# A nanobody against the loops of a Hydrococcus dioxygenase domain

The target is an intradiol ring-cleavage dioxygenase domain-containing protein from an unclassified Hydrococcus, or possibly one domain of it.

Target sequence: MPRHSVSLAAGVSIEPAIVGTRIILSGQVLYSNCQPITRTLLDFWHADDAGEYDTVGYRLRGHQFTDSKGCYFLETIVPGIYPGRTRHFHVKVKVPNRPILTTQLYFPGERRNRGDRFFMPELLMTVRDRIHTKKATFNFVVA

Starting nanobody (VHH): DVQLQASGGGSVQAGGSLRLSCVASQNPSSFSNMGWYRQVPGSQRERVALIRGDSLTYAGSVEGRFTISRDNAKNSIYLQMNNLKPEDSAVYYCRAHKGTPYWGQGTQVTVSS

Backbone model:
């Protein structure tokens, strides 16, 4: 159970004037047999556009639950990079009656992916550009 | 509490230059980063230039034309803007990060063709 997050219906804690490229991340949480998993807690957290984390509040942090079809939807900004890491989102996934999975999602086309010790190709999102926003998709598969 | 005051905006013809200043209420070395952002009405504020330690980064649209600098003795950062274009017209804001971001008041830059 995340104790550090603010509950948000469809996104992270974002002020109206937050700086950054808008991105919508969506997908499903599935068992390995492709059945959707409802009521999965997803706790998202990431750096701001300049690669800095909010250490005094909950900016760019939030959690949500998957719906009856195992779907989730996150509206946020594209995180900045900081020394030592490629561009990423942090996420904790808590399926009912299962251990917490702590992982990260990565952006395609980042030069730093090759050298990042936490990078795994299986954690790449599919990202497409839209007018004034980006659309990313990723499905979590839980054994 | 962090306070920032930006100044130096104005009107200039395309190809001209301006220098923006941002005075902070504390030494810039106490911030994890400082930078300049700009905003055109109806659009989101965008990063123009950033200082993090000794590292400088710029938006692609201003690289080679703008230079960010820091003077710790005067608690200030600057943005030297050369070869200005009409698309550089915006309200410019300085920003400093210390646990969370702090913003200065904007200064208007208007570049006419």
């Amino acid at each position: 159970m995340p104790r550090h997050s603010v509950s948000l219906a469809a996104g992270v804690s974002i002020e109206p004037a937050i700086v950054g490229t808008r991105i919508i991340l969506s997908g499903q949480v599935l068992y390995s047999n492709c059945q959707p998993i409802t009521r999965t807690l997803l706790d998202f957290w990431h750096a701001d556009d300049a690669g800095e984390y909010d250490t005094v509040g909950y900016r760019l942090r939030g959690h949500q639950f998957t719906d009856s079809k195992g779907c989730y939807f996150l509206e946020t900004i594209v995180p900045g990079i900081y020394p030592g890491r490629t561009r990423h989102f942090h996420v904790k996934v808590k399926v009912p009656n299962r251990p917490i999975l702590t992982t990260q999602l990565y952006f395609p086309g980042e030069r730093r992916n090759r050298g990042d010790r936490f990078f795994m190709p299986e954690l790449l999102m599919t990202v497409r550009d839209r007018i004034h926003t980006k659309k990313a998709t990723f499905n979590f598969v839980v054994a | 509490d962090v306070q920032l005051q930006a100044s130096g905006g104005g009107s200039v013809q395309a190809g001209g230059s301006l220098r923006l200043s941002c005075v902070a209420s504390q030494n810039p070395s106490s911030f994890s980063n400082m930078g300049w952002y700009r905003q055109v009405p109806g659009s989101q504020r965008e990063r123009v230039a950033l200082i993090r330690g000794d590292s400088l980064t710029y938006a692609g649209s201003v690289e080679g034309r703008f230079t960010i600098s820091r003077d710790n003795a005067k608690n200030s950062i600057y943005l030297q803007m050369n070869n200005l274009k009409p698309e550089d017209s915006a309200v410019y804001y300085c920003r400093a990060h210390k646990g969370t971001p702090y913003w200065g008041q904007g200064t208007q830059v208007t570049v006419s063709s």

The site is built from target loops. Acidic D48, D49 and E52 flank the small A50, while V19, V56 and the stretch from I81 to P83 offer nonpolar surface. Numbering is sequential along each chain and follows no antibody scheme. All structures and outcomes here come from computation, not from an assay. Each variant edits the nanobody and is compared with the baseline, the best design so far.

## The nanobody's CDR loops

H97S, in CDR3, lowers predicted affinity. It exchanges an imidazole ring for a small hydroxyl side chain, but neither this variant nor the starting design can be placed reliably on the target, so contacts cannot explain the drop.

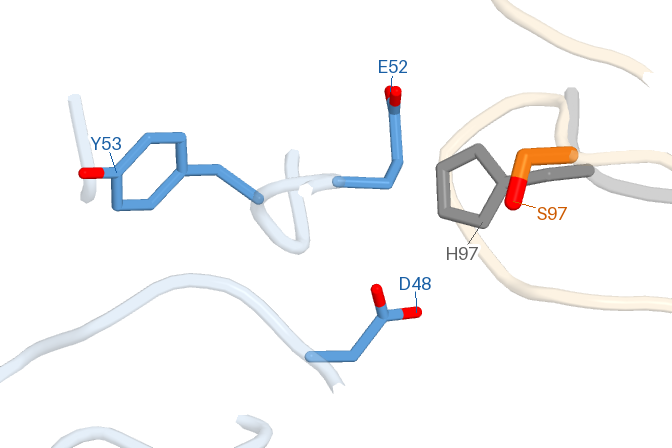
H97S, with the old side chain in gray, the new one in orange and target residues D48, E52 and Y53 in blue. Each close-up shows one of several predicted models, with close polar atoms joined by dashes; only those that persist from model to model count as bonds in the text.

With H97F, computed binding goes down. Phenylalanine keeps a ring while giving up histidine's hydrogen-bonding nitrogens, and the binding geometry remains uncertain.

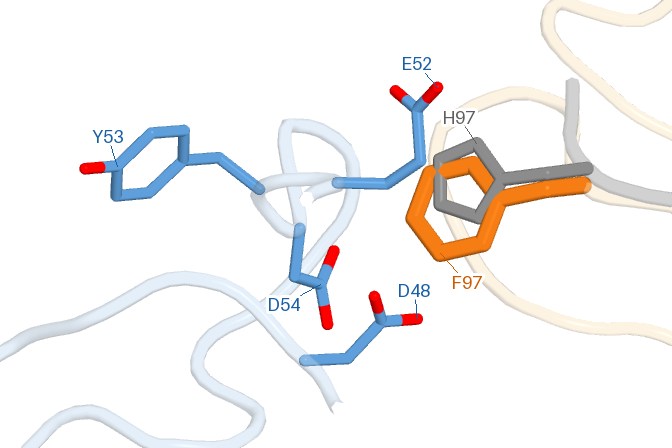
H97F beside target residues D48, E52, Y53 and D54.

The CDR1 variant N33K is less likely to bind, by the model. A long cation replaces a short amide without yielding a dependable pose, despite the acidity of the site.

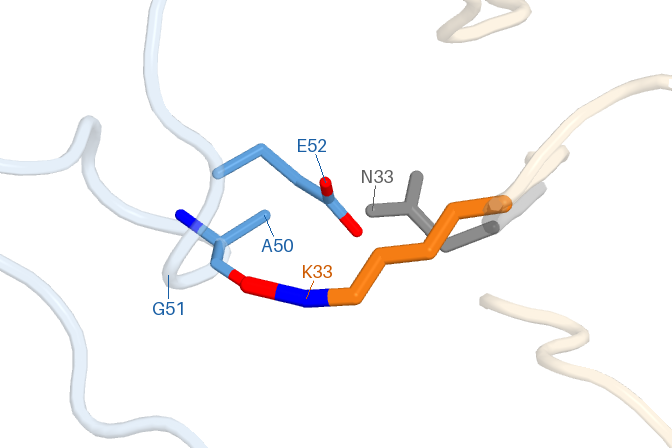
N33K with target residues A50, G51 and E52.

R52G, in CDR2, reduces predicted binding. Glycine removes a positive charge and allows more backbone freedom, though without a settled pose neither change can be tied to a contact.

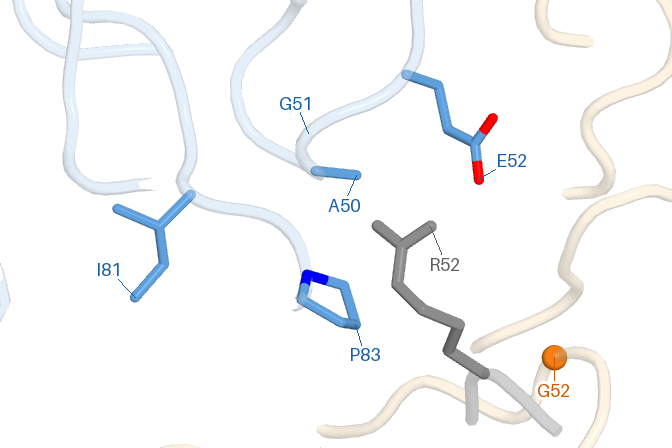
R52G with target residues A50, G51, E52, I81 and P83.

Predicted affinity is lower for H97L, whose placement is also unresolved. An aliphatic side chain thus joins serine and phenylalanine in failing to stand in for histidine.

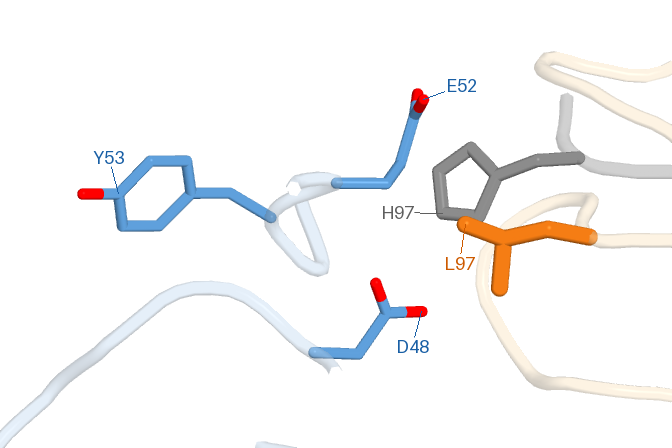
H97L alongside the target's D48, E52 and Y53.

P101K, further along CDR3, sends computed binding down. It trades a backbone-constraining ring for a flexible cation, and there is no trustworthy complex to interpret. The starting design remains the baseline.

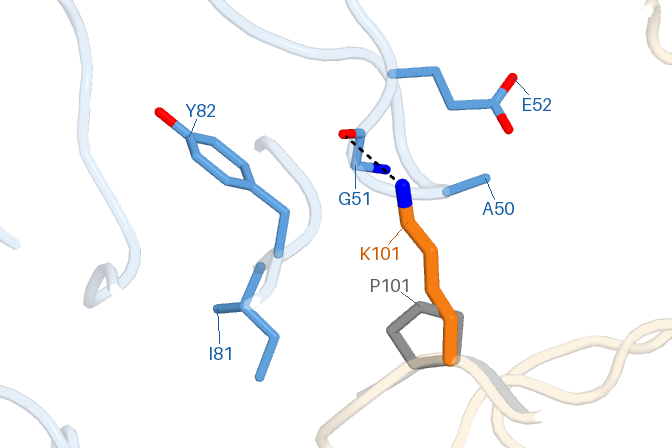
P101K, with the old binder laid onto the new pose, near target residues A50, E52, I81 and Y82.

## The base of CDR3

R95Y greatly improves predicted binding. With arginine there is no reliable pose; with tyrosine a defined complex appears, in which Y95 rests against target A50. An aromatic ring plausibly covers alanine's methyl group better than a charged side chain does, although this small contact may not explain the whole gain. R95Y is carried forward.

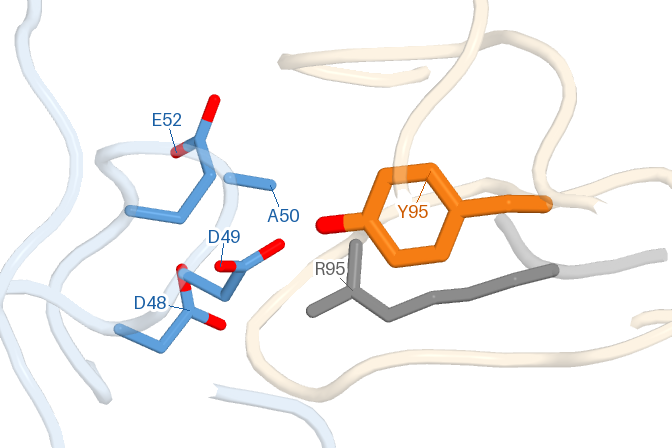
R95Y with target residues D48, D49, A50 and E52.

## Around target E52 and A50

Computed binding goes down with R52T. In the baseline, nanobody R52 forms a salt bridge with target E52, lies against E52 and P83, and hydrogen-bonds to the target backbone at G51. Threonine retains only the P83 contact, suggesting that a short, neutral side chain cannot serve the acidic partner.

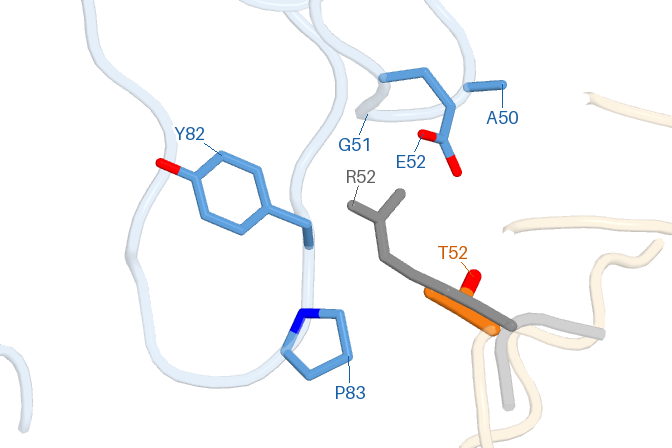
R52T with the target's G51, E52, Y82 and P83.

S32P, in CDR1, makes predicted affinity much lower. Serine hydrogen-bonds to target E52, whereas proline only grazes it. Proline has neither a hydroxyl nor a backbone NH to offer a carboxylate, and it may also distort the loop.

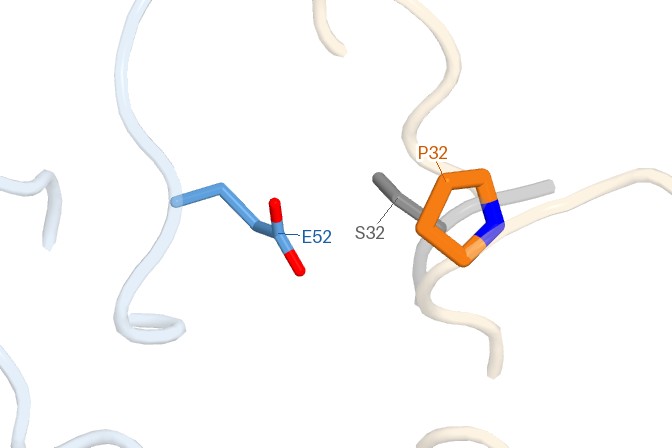
S32P next to target E52.

The S32L variant is far less likely to bind, by the model. Serine's hydrogen bond to target E52 gives way to a complex too uncertain to read. Leucine and proline both lack the hydroxyl, which points to a need for a small polar donor here.

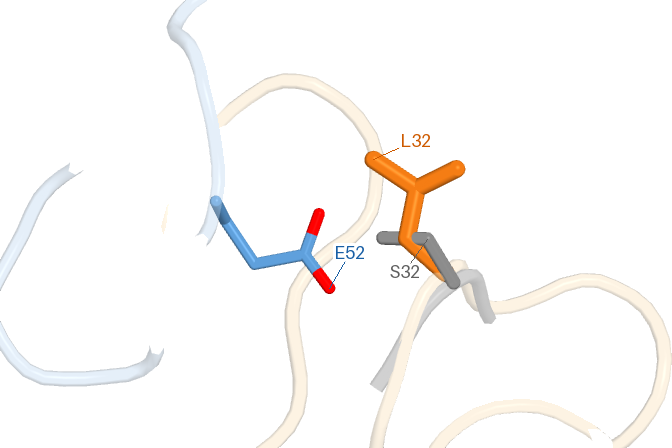
S32L laid onto the earlier design's pose, with target E52.

With R52K, predicted affinity is higher. Lysine keeps arginine's salt bridge to target E52 and its contact with P83, but gives up the hydrogen bond to target G51. The retained charge probably explains why the edit is tolerated; the contacts do not show why it helps. The baseline becomes R95Y + R52K.

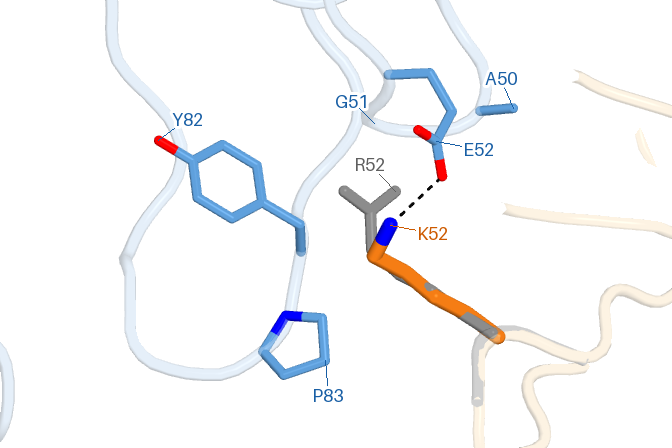
R52K among target residues G51, E52, Y82 and P83.

L50R, in CDR2, sharply reduces predicted binding. Nanobody L50 sits against target A50, and with arginine the model loses its defined pose. A long, charged group may be hard to accommodate at this nonpolar contact, even with acidic residues nearby.

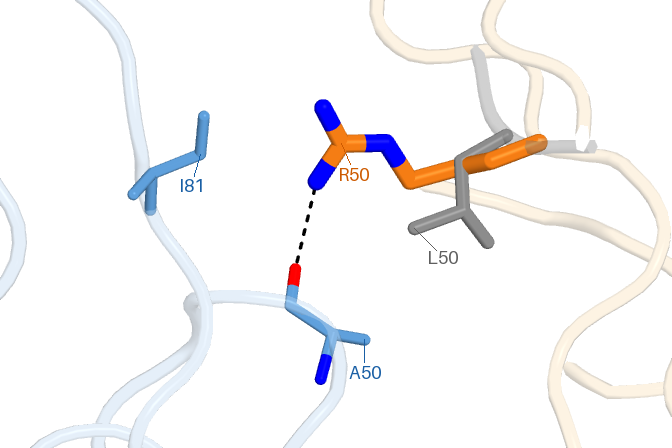
L50R with target residues A50 and I81.

Computed binding goes down steeply for H97D. The baseline's histidine lies against target E52, while the aspartate variant cannot be positioned with confidence. Repulsion between carboxylates is a reasonable inference, though the earlier neutral replacements suggest that losing histidine has its own cost.

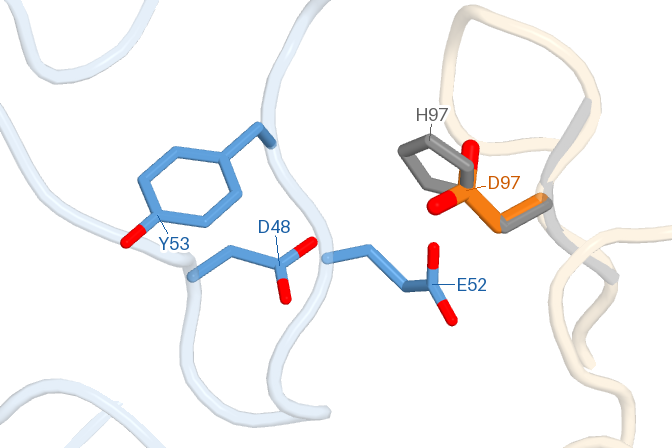
H97D laid onto the earlier design's pose, with target residues D48, E52 and Y53.

## CDR2 and the target's I81 to P83 stretch

S55W improves predicted binding. Serine makes only glancing contact with target P83, whereas tryptophan spreads across I81, Y82 and P83. Its broad indole ring probably buries nonpolar surface that serine leaves exposed. The edit joins R95Y + R52K in the baseline.

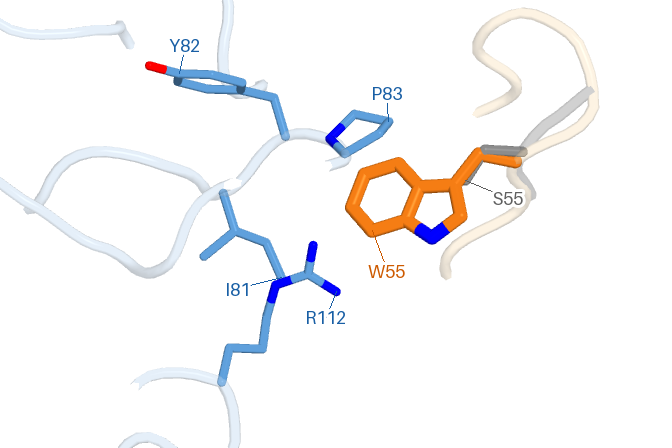
S55W with target residues I81, Y82, P83 and R112.

## The acidic loop and neighbouring contacts

On this baseline, H97D lowers predicted affinity, less severely than before. A pose now survives: aspartate contacts target E52 as histidine does, but brings its negative charge close to both D48 and E52. Further along CDR3, G99 loses its backbone hydrogen bond to target T55, and T100 its contact with target V56. Repulsion may be displacing this part of the loop.

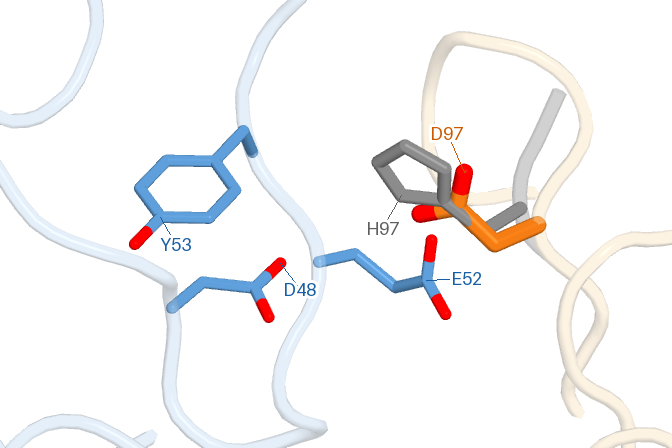
H97D with the target's D48, E52 and Y53.

K52M leaves the nanobody much less likely to bind, by the model. Methionine touches target G51, Y82 and P83 but cannot reproduce lysine's salt bridge to E52. The CDR3 contacts with target T55 and V56 disappear, and nanobody R47 comes near the like-charged target R87. Since methionine is similar to lysine in size, charge seems to be what matters, consistent with the glycine and threonine results.

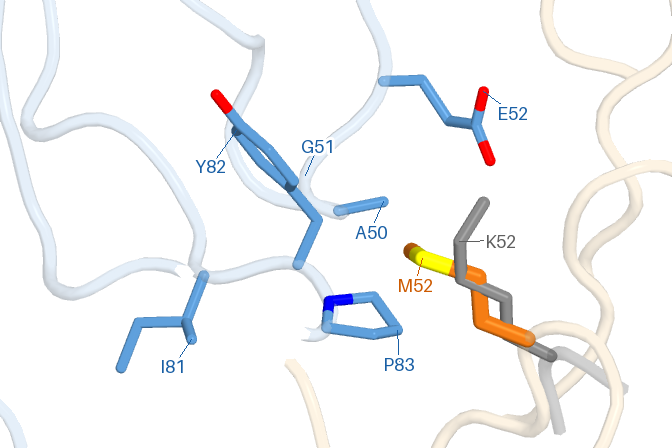
K52M amid target residues G51, E52, Y82 and P83.

Predicted binding is reduced by L50Y. Tyrosine preserves leucine's contact with target A50, and also leans on and hydrogen-bonds to target E52, while nanobody Y95 gains a hydrogen bond to target D48. However, CDR1 loses the bonds from S32 to target E52 and from N33 to the target's A50 backbone. The larger side chain appears to disturb interactions worth more than those it adds, and the edit is not kept.

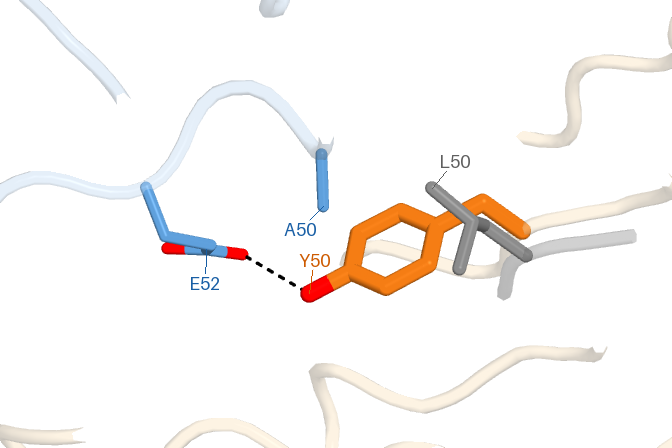
L50Y beside target residues A50 and E52.

## The interface as a whole

The best design is R95Y + R52K + S55W, with a confidently modelled interface and far higher predicted affinity than the start.

Final sequence: DVQLQASGGGSVQAGGSLRLSCVASQNPSSFSNMGWYRQVPGSQRERVALIKGDWLTYAGSVEGRFTISRDNAKNSIYLQMNNLKPEDSAVYYCYAHKGTPYWGQGTQVTVSS

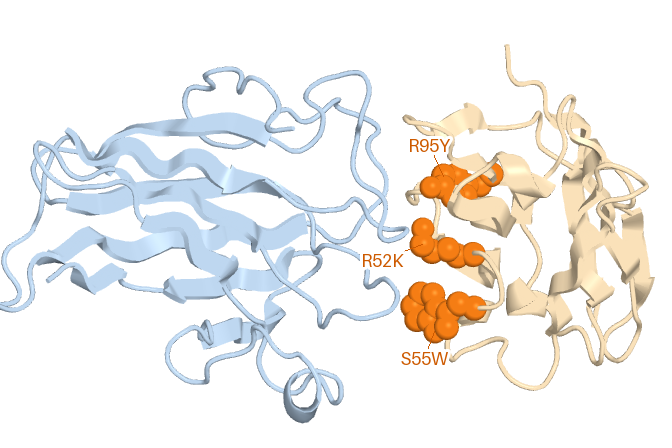
The final complex, with the target in pale blue, the nanobody in pale orange and side chains that differ from the start as orange spheres.

The predictions favor a binder that surrounds target E52 with complementary groups: compact hydrogen-bond donors at S32 and N33, histidine at 97, and a positive charge at 52, preferably lysine. Target A50 is best covered by the nanobody's L50 and Y95, and the target's I81 to P83 stretch by a large aromatic side chain at binder position 55.

Other modelled contacts support this core, although most are untested by edits. In the framework, Y37 hydrogen-bonds to target D49 and R47 forms a salt bridge with it, while Y37, R45 and W103 gather around target V19. In CDR3, G99, T100 and P101 meet target T55, V56 and R59, respectively.

On the binder, the predictions disfavor replacing H97, notably with an acid, as well as a neutral residue at 52, a nonpolar one at 32, and the bulkier arginine or tyrosine at 50. They do not reward positive charge indiscriminately, since adding it at 33, 50 or 101 lowers computed binding and replacing R95 with tyrosine raises it. They favor charge where it meets a specific partner, and added nonpolar contact that leaves the hydrogen bonds around target E52 intact.